# Shaping an antibody against a DUF370 protein

The target is a DUF370 domain-containing protein from Bacteria candidate phyla.

Target sequence: MKTLHIGQGVFFGEHEVIGIFSSISLNSDFLEKMKEERKIRNESEKQKSLALIDKKGKVLLYFSRINAGSLIKRITE

Starting antibody Fv, numbered sequentially along each chain: VH: EVQLLESGGGLVQPGGSLRLSCAASGFTLSSYNMNWVRQAPGKGLEWVSSIYERNGNTYYADSLKGRFTISRDNSKNTLYLQMNSLRAEDTAVYYCARSELGAFDIWGQGTLVTVSS VL: QSVLTQPPSASGTPGQRVTISCTGTSSHDGVWLFASWYQQLPGTAPKLLIYGRGLRASGVPNRFSGSKSGTSASLAISGLRSEDFADYYCGTRDYIKNRYVFGGGTRLEIK

The predicted pose of the binder on its target:
Amino acid sequence: MKTLHIGQGVFFGEHEVIGIFSSISLNSDFLEKMKEERKIRNESEKQKSLALIDKKGKVLLYFSRINAGSLIKRITE
Amino acid sequence: EVQLLESGGGLVQPGGSLRLSCAASGFTLSSYNMNWVRQAPGKGLEWVSSIYERNGNTYYADSLKGRFTISRDNSKNTLYLQMNSLRAEDTAVYYCARSELGAFDIWGQGTLVTVSS
Amino acid sequence: QSVLTQPPSASGTPGQRVTISCTGTSSHDGVWLFASWYQQLPGTAPKLLIYGRGLRASGVPNRFSGSKSGTSASLAISGLRSEDFADYYCGTRDYIKNRYVFGGGTRLEIK
Repeated sequence: MKTLHIGQGVFFGEHEVIGIFSSISLNSDFLEKMKEERKIRNESEKQKSLALIDKKGKVLLYFSRINAGSLIKRITE
Repeated sequence: EVQLLESGGGLVQPGGSLRLSCAASGFTLSSYNMNWVRQAPGKGLEWVSSIYERNGNTYYADSLKGRFTISRDNSKNTLYLQMNSLRAEDTAVYYCARSELGAFDIWGQGTLVTVSS
Repeated sequence: QSVLTQPPSASGTPGQRVTISCTGTSSHDGVWLFASWYQQLPGTAPKLLIYGRGLRASGVPNRFSGSKSGTSASLAISGLRSEDFADYYCGTRDYIKNRYVFGGGTRLEIK
């Protein structure tokens, strides 16, 4: 089973990853809603990408210092 | 009640120009990535262009060869598509679409552009 | 340039399950990671059904489901109903080129 390492010792199973986005590709209203609902994890000013994760039915948004293109390559083959 | 309403379609001669408008209501257009998608009569969907809200960057399908320009006026909550050097193959219904999480979650009802001599 | 291939038609009977496929043609030229699915009822604009790795858009019944394996994505409709007669499109975002592409569409007929 493939796992995705998003940096800082954080990994997810391939099946847990719902989406990978650069910070510029996510709408500001969506990010604000996730922050208000306390669904953001691994917050950092150094983020290059965000991973949308399904943990047992709970949807979370994880910050990553790894750019989205690199994360996507890790999961696509 | 989130809505997108396109206007500005019509009949135009080959080589002509047309500007489409898309009025957004129920949400702030400048807070969302916005798109144009077209559909020729009896055919499938074709992505045309996108504008990203955070940096204002624009992207276009290769088939357009630089003839179209996407833009927005945030004070009017309106998206535009300037279409120049129109060709018969540009005949289509043009949809304005909002994107979120890599998908088009809100669509207008479309405006028909017909390019015919 | 990435191309998404769908069968031009599919059919099923009421109450049955139907699956519509969407297959990418190249993993080397772009990033084919996730598929979105759209329903277009006759004479109407498209409507988002599925995004990501199978998330349903707001208001979409759970009899619609999506999956992806390798370069192929599938839309499944269980408990097929006459109102499911529509064209169905898959789509994906190429994050590297910041472009979108749609499949050619599948017309689903209910017999």

Every structure and outcome here is a computed prediction, untested by experiment.

## The first and third loops of each chain

Heavy S31 grazes target N27, S28 and D29, while light N98 has no stable contact. Does heavy S31T + light N98K help, hurt or make no difference?

Result: Predicted binding is about the same, so the starting design remains the running best. Neither new residue holds a contact, and the antibody sits differently, which makes the individual substitutions hard to interpret.

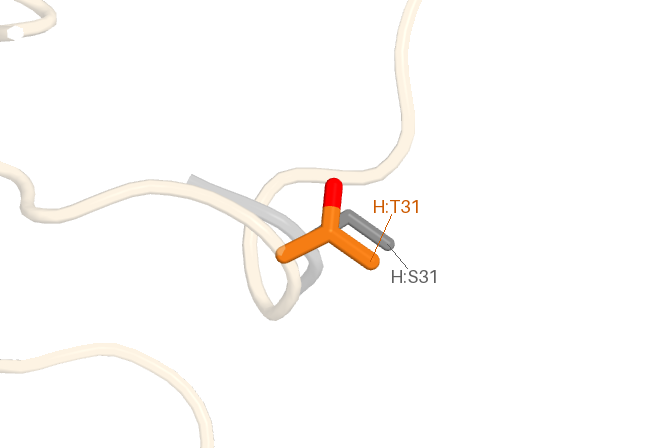
Heavy S31T, with the old binder overlaid on the new pose, the old side chain gray and the new orange; target residues, blue in close-ups, are too distant to appear. Here and below, any dashes link polar atoms that lie close in one sampled model; only those that persist from model to model count as bonds in the text.

Heavy Y32 rests against target N27 and D29, and light Y95 against target I72. Does heavy Y32W + light Y95F outperform the running best?

Result: No, it is predicted to bind far worse. No reliable pose emerges. Both positions stay aromatic, so tryptophan's bulk or the loss of either polar hydroxyl may be responsible.

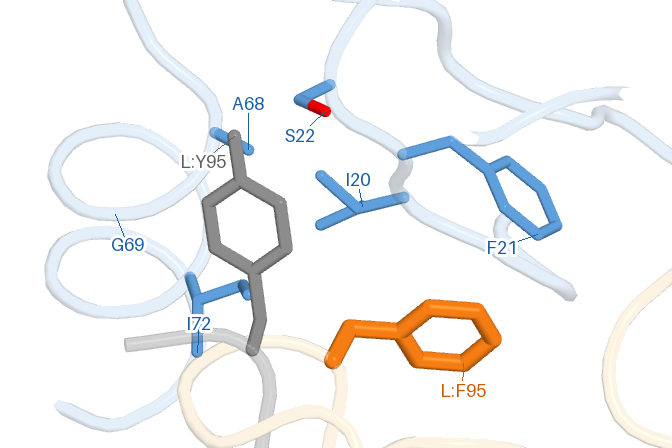
Light Y95F near target residues including A68, G69 and I72.

Heavy E100 lies against target F30, and light L33 against target I20 and I72. Suppose we introduce heavy E100R + light L33T. What happens to binding?

Result: It is expected to weaken. The antibody's placement becomes uncertain. The charge reversal could be costly, as could offering two isoleucines a smaller, more polar partner.

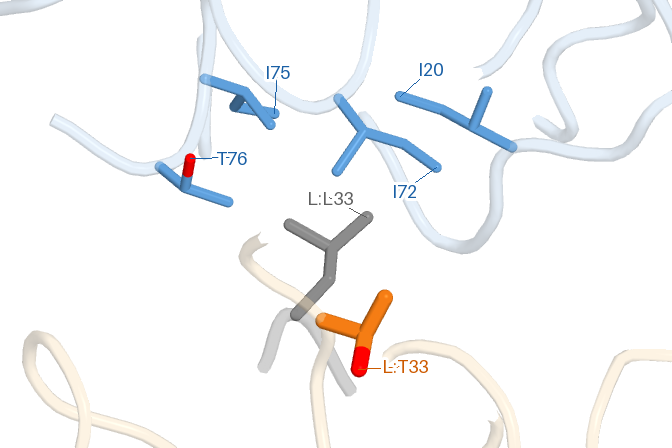
Light L33T, overlaid on the earlier pose, with target I20, I72, I75 and T76.

## Around target S28, F30 and I18

Heavy E53 hydrogen-bonds to target S28 and its backbone, while heavy G102 just reaches target F21. Is binding lost with heavy E53L + heavy G102Y?

Result: Yes, predicted binding declines. There is no dependable structure to inspect. Leucine cannot make glutamate's hydrogen bonds, and tyrosine may be too large for the space at heavy 102, but this pair does not separate the effects.

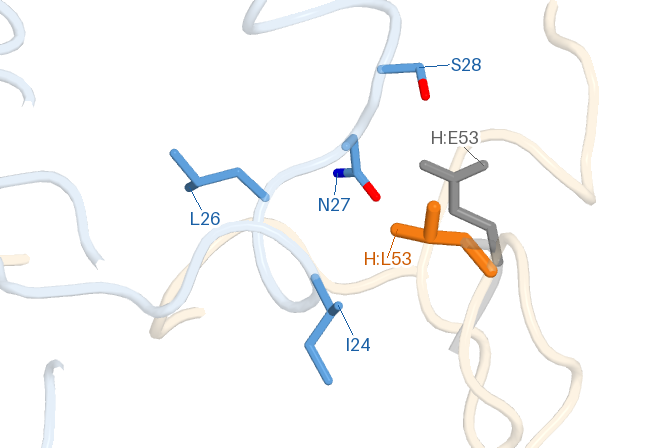
Heavy E53L, overlaid on the earlier pose, with target I24, L26, N27 and S28.

Heavy E100 meets target F30, and light R53 leans on target V17. How would you rate heavy E100I + light R53S: helpful, harmful or neutral?

Result: Harmful to predicted binding. The pose is unresolved. Isoleucine might seem a natural partner for phenylalanine, but both substitutions remove long, charged side chains whose reach or polarity may matter.

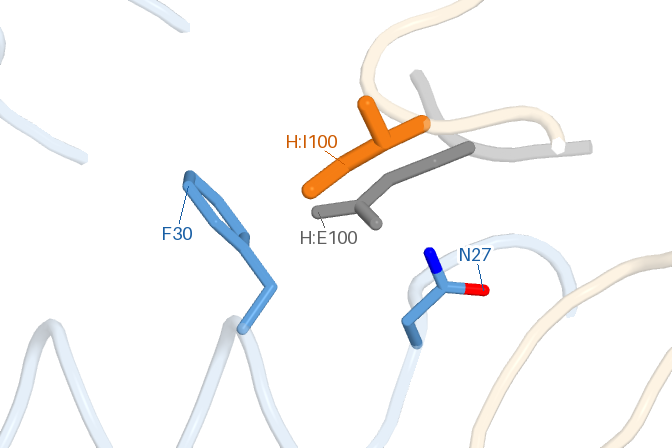
Heavy E100I beside target N27 and F30.

Heavy S31 skims target N27 through D29, and light L55 sits against target I18. Is it fair to say that heavy S31Y + light L55V beats the running best?

Result: No, the two are predicted to be on par. The tyrosine still only skims the target, and valine keeps the I18 contact. Elsewhere, light F34 gains target I20 and light R53 forms a salt bridge with target E14. Meanwhile light L33 loses target I20, and heavy R54 loses its bond to the target S23 backbone. These changes may cancel out.

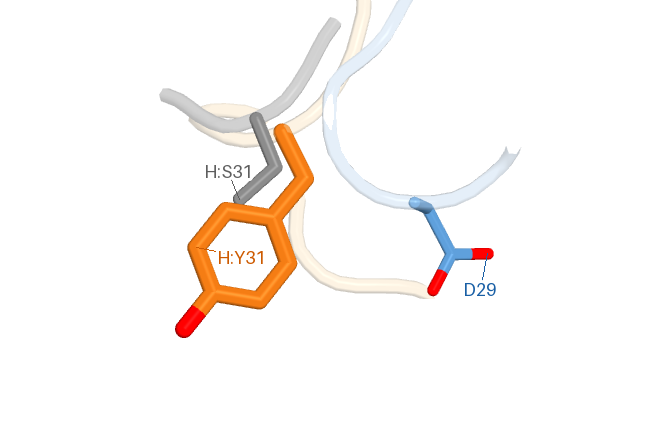
Heavy S31Y beside target D29.

Recall that heavy E53 bonds to target S28 and light L55 touches target I18. What would heavy E53L + light L55I do?

Result: Predicted binding changes little. The antibody adopts another pose, in which neither new residue keeps a target contact. We therefore cannot conclude that the S28 bonds are dispensable in the original arrangement.

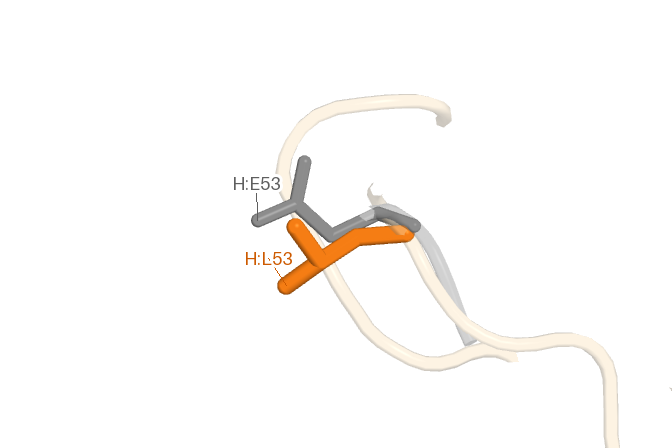
Heavy E53L, with the old binder overlaid on the new pose and no target residue near enough to draw.

## Along target I18 to S25

Heavy Y52 covers target S25, while light L33 contacts target I20 and I72. Does binding suffer with heavy Y52K + light L33G?

Result: Yes, predicted binding falls sharply. No trustworthy pose is found. Glycine removes the leucine side chain, and lysine replaces a flat ring with a flexible charge. Both variants that shrink light L33 fare poorly, suggesting that its bulk matters, though each has a second substitution.

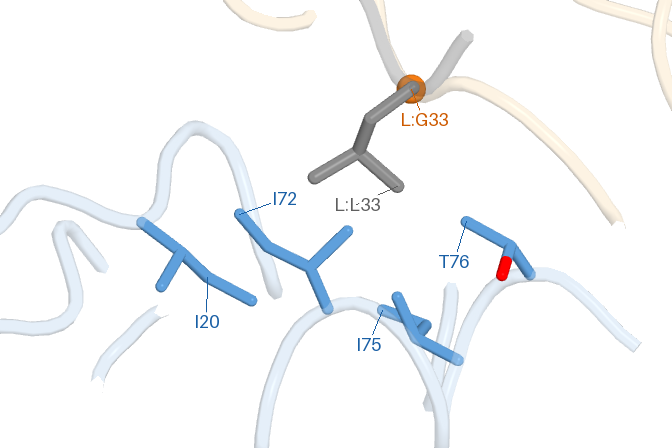
Light L33G, overlaid on the earlier pose, with target I20, I72, I75 and T76.

Light F34 lies on target I18 and G19, and light R93 brushes target S25. Is light F34Y + light R93G a gain, a loss or neither?

Result: Neither, according to the prediction. Tyrosine keeps G19 but loses I18, and glycine has no lasting contact. Light R53 gains a hydrogen bond to the target H15 backbone, which may compensate.

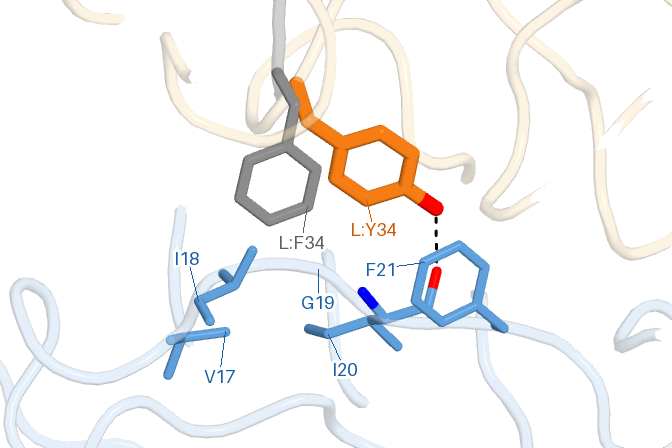
Light F34Y with target V17, I18, G19, I20 and F21.

Heavy S31 lightly touches target N27 through D29, whereas heavy L101 nestles among target F21, F30 and L52. Does heavy S31H + heavy L101I improve on the running best?

Result: No, it is predicted to underperform. Its pose is uncertain. Since earlier variants tolerate changes at heavy 31, suspicion falls on heavy L101I: isoleucine branches closer to the backbone and may fit this hydrophobic cluster less well. An effect of histidine remains possible.

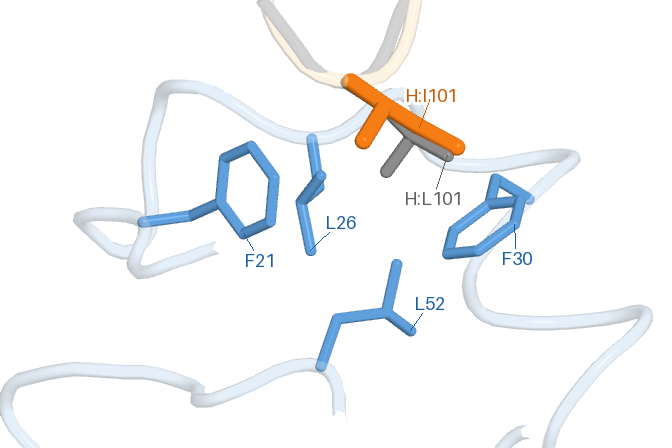
Heavy L101I among target F21, L26, F30 and L52.

## Light CDR2 and the heavy-chain contacts

Heavy N55 contacts target I24, and light G52 scarcely reaches target I18. Imagine heavy N55Y + light G52Y. How does binding respond?

Result: It is expected to weaken. The complex has no reliable arrangement. Either new ring could crowd the interface, particularly the one replacing a glycine.

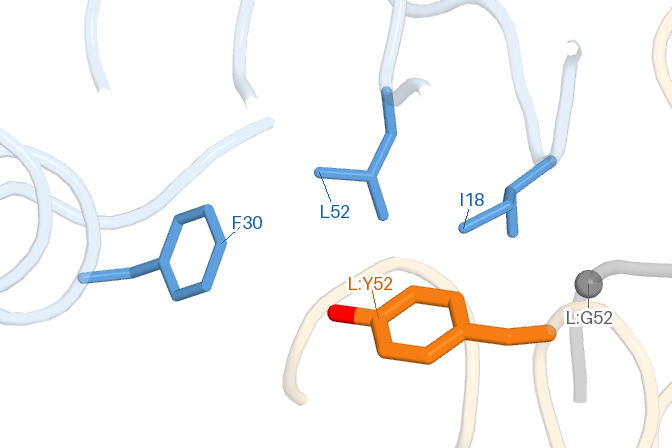
Light G52Y with target I18, F30 and L52.

Heavy Y32 lies along target N27 and D29, and light R53 along target V17. Do we lose binding with heavy Y32W + light R53K?

Result: Yes, computed binding drops. The contacts cannot be read with confidence. This is the second setback involving heavy Y32W, but lysine may contribute too, since it keeps arginine's charge without its broad hydrogen-bonding group.

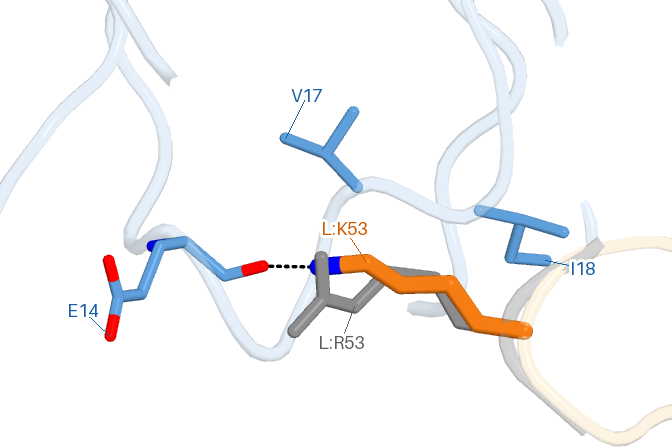
Light R53K with target E14, V17 and I18.

Heavy N55 touches target I24, and light R53 again starts beside target V17. Does heavy N55G + light R53K help, hurt or leave things level?

Result: It hurts predicted binding. Again no clear pose emerges. All three variants replacing light R53 do worse, which points toward a preference for arginine without isolating it. Glycine at heavy 55 may also give up the I24 contact.

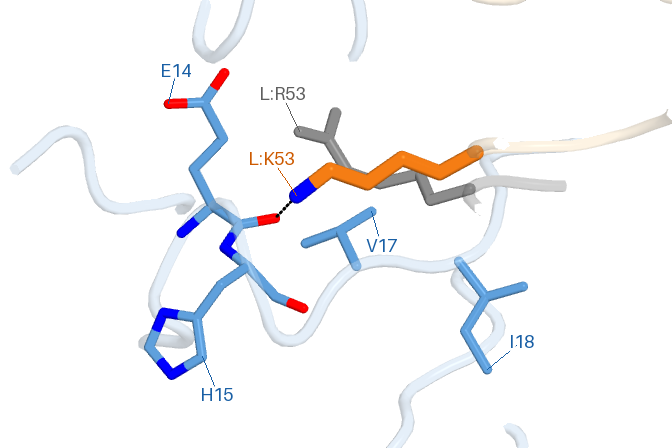
Light R53K with target E14, H15, V17 and I18.

## The CDR3 loops and the interface rim

The backbone of heavy S99 hydrogen-bonds to target N27, and light Y95 rests on target I72. Does heavy S99N + light Y95R outperform the running best?

Result: Yes, it is predicted to bind better and becomes the running best. Heavy N99 retains the backbone bond, and light R95 still meets I72, as arginine's long carbon stem allows. Heavy E100 gains a hydrogen bond to target N27 and light R53 a salt bridge to target E14, while light V31 loses target I72. The added polar contacts may explain the gain, but neither substitution can take sole credit.

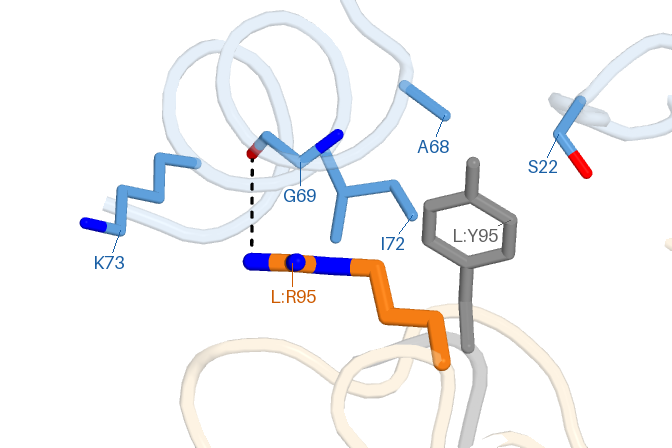
Light Y95R with target S22, A68, G69, I72 and K73.

In this new running best, heavy G102 grazes target F21 and light V31 has no stable contact. Suppose we add heavy G102D + light V31S. What follows?

Result: Binding is expected to improve, and both substitutions carry forward. Heavy D102 now presses against F21, light S31 has no persistent contact, and light L33 loses a contact with target I75. Aspartate may supply useful packing with less bulk than tyrosine, while serine may suit an exposed position better than valine. Either could contribute.

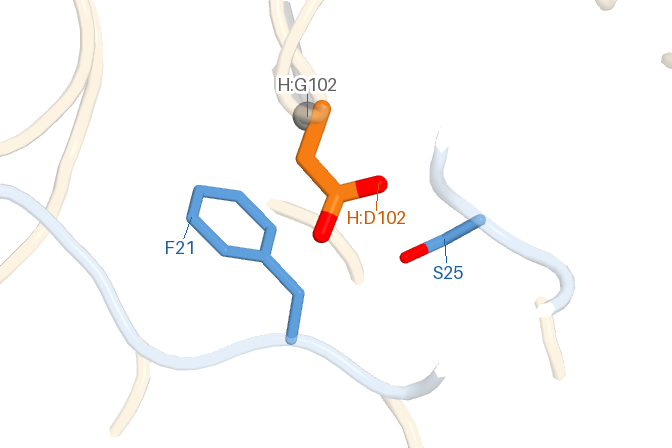
Heavy G102D beside target F21 and S25.

Heavy S31 still skims target N27 through D29, and light L55 touches target I18. Is binding lost with heavy S31V + light L55I?

Result: No, predicted binding is preserved, and the running best stays as it is. Heavy V31 contacts S28 and D29 and forms a backbone-to-backbone hydrogen bond with D29, while light I55 keeps I18. Heavy E100, however, loses target F30, perhaps offsetting the additions.

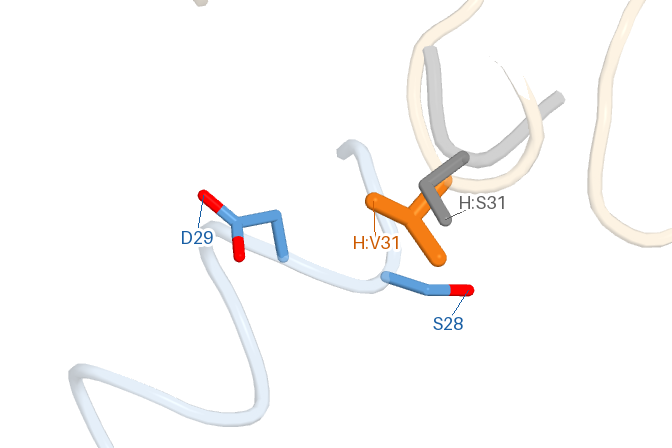
Heavy S31V beside target S28 and D29.

## What this target wants from a binder

The overall best design carries heavy S99N + heavy G102D + light V31S + light Y95R. It is predicted to bind far better than the start, with moderate confidence in the modelled interface.

Final sequence: VH: EVQLLESGGGLVQPGGSLRLSCAASGFTLSSYNMNWVRQAPGKGLEWVSSIYERNGNTYYADSLKGRFTISRDNSKNTLYLQMNSLRAEDTAVYYCARNELDAFDIWGQGTLVTVSS VL: QSVLTQPPSASGTPGQRVTISCTGTSSHDGSWLFASWYQQLPGTAPKLLIYGRGLRASGVPNRFSGSKSGTSASLAISGLRSEDFADYYCGTRDRIKNRYVFGGGTRLEIK

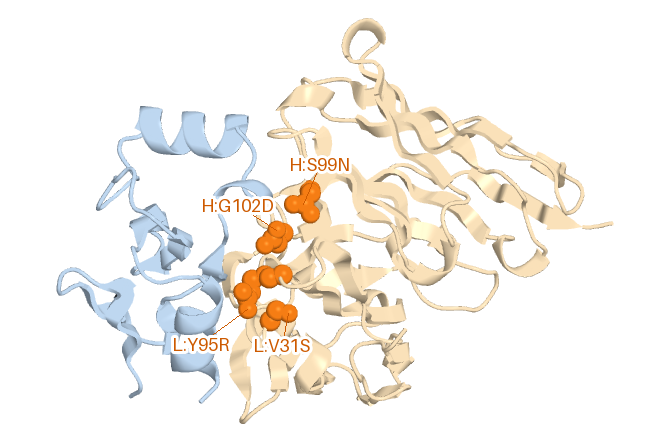
The final complex, with the target pale blue, the binder pale orange and side chains that differ from the start as orange spheres.

The predictions favor a hydrophobic center, with leucine at heavy 101 against target F21, F30 and L52, and the compact heavy D102 alongside. An aromatic ring at light 34 covers the target strand around G19, and an aliphatic side chain at light 55 meets target I18.

Around that center, they favor polar partners. Heavy N33, E53, R54, N99 and E100 hydrogen-bond, through side chain or backbone, to the target stretch from S23 to S28, while heavy Y32 and Y52 provide packing. Light R53 and the framework residue light K68 offer positive charges to target E14, and the long side chain of light R95 lies against target A68 and I72.

The models argue against shrinking light L33, replacing light R53 or heavy E100 or L101, enlarging heavy Y32 to tryptophan, or putting tyrosine at heavy 102 or light 52. Because every substitution is tested in a pair, these cautions remain inferences.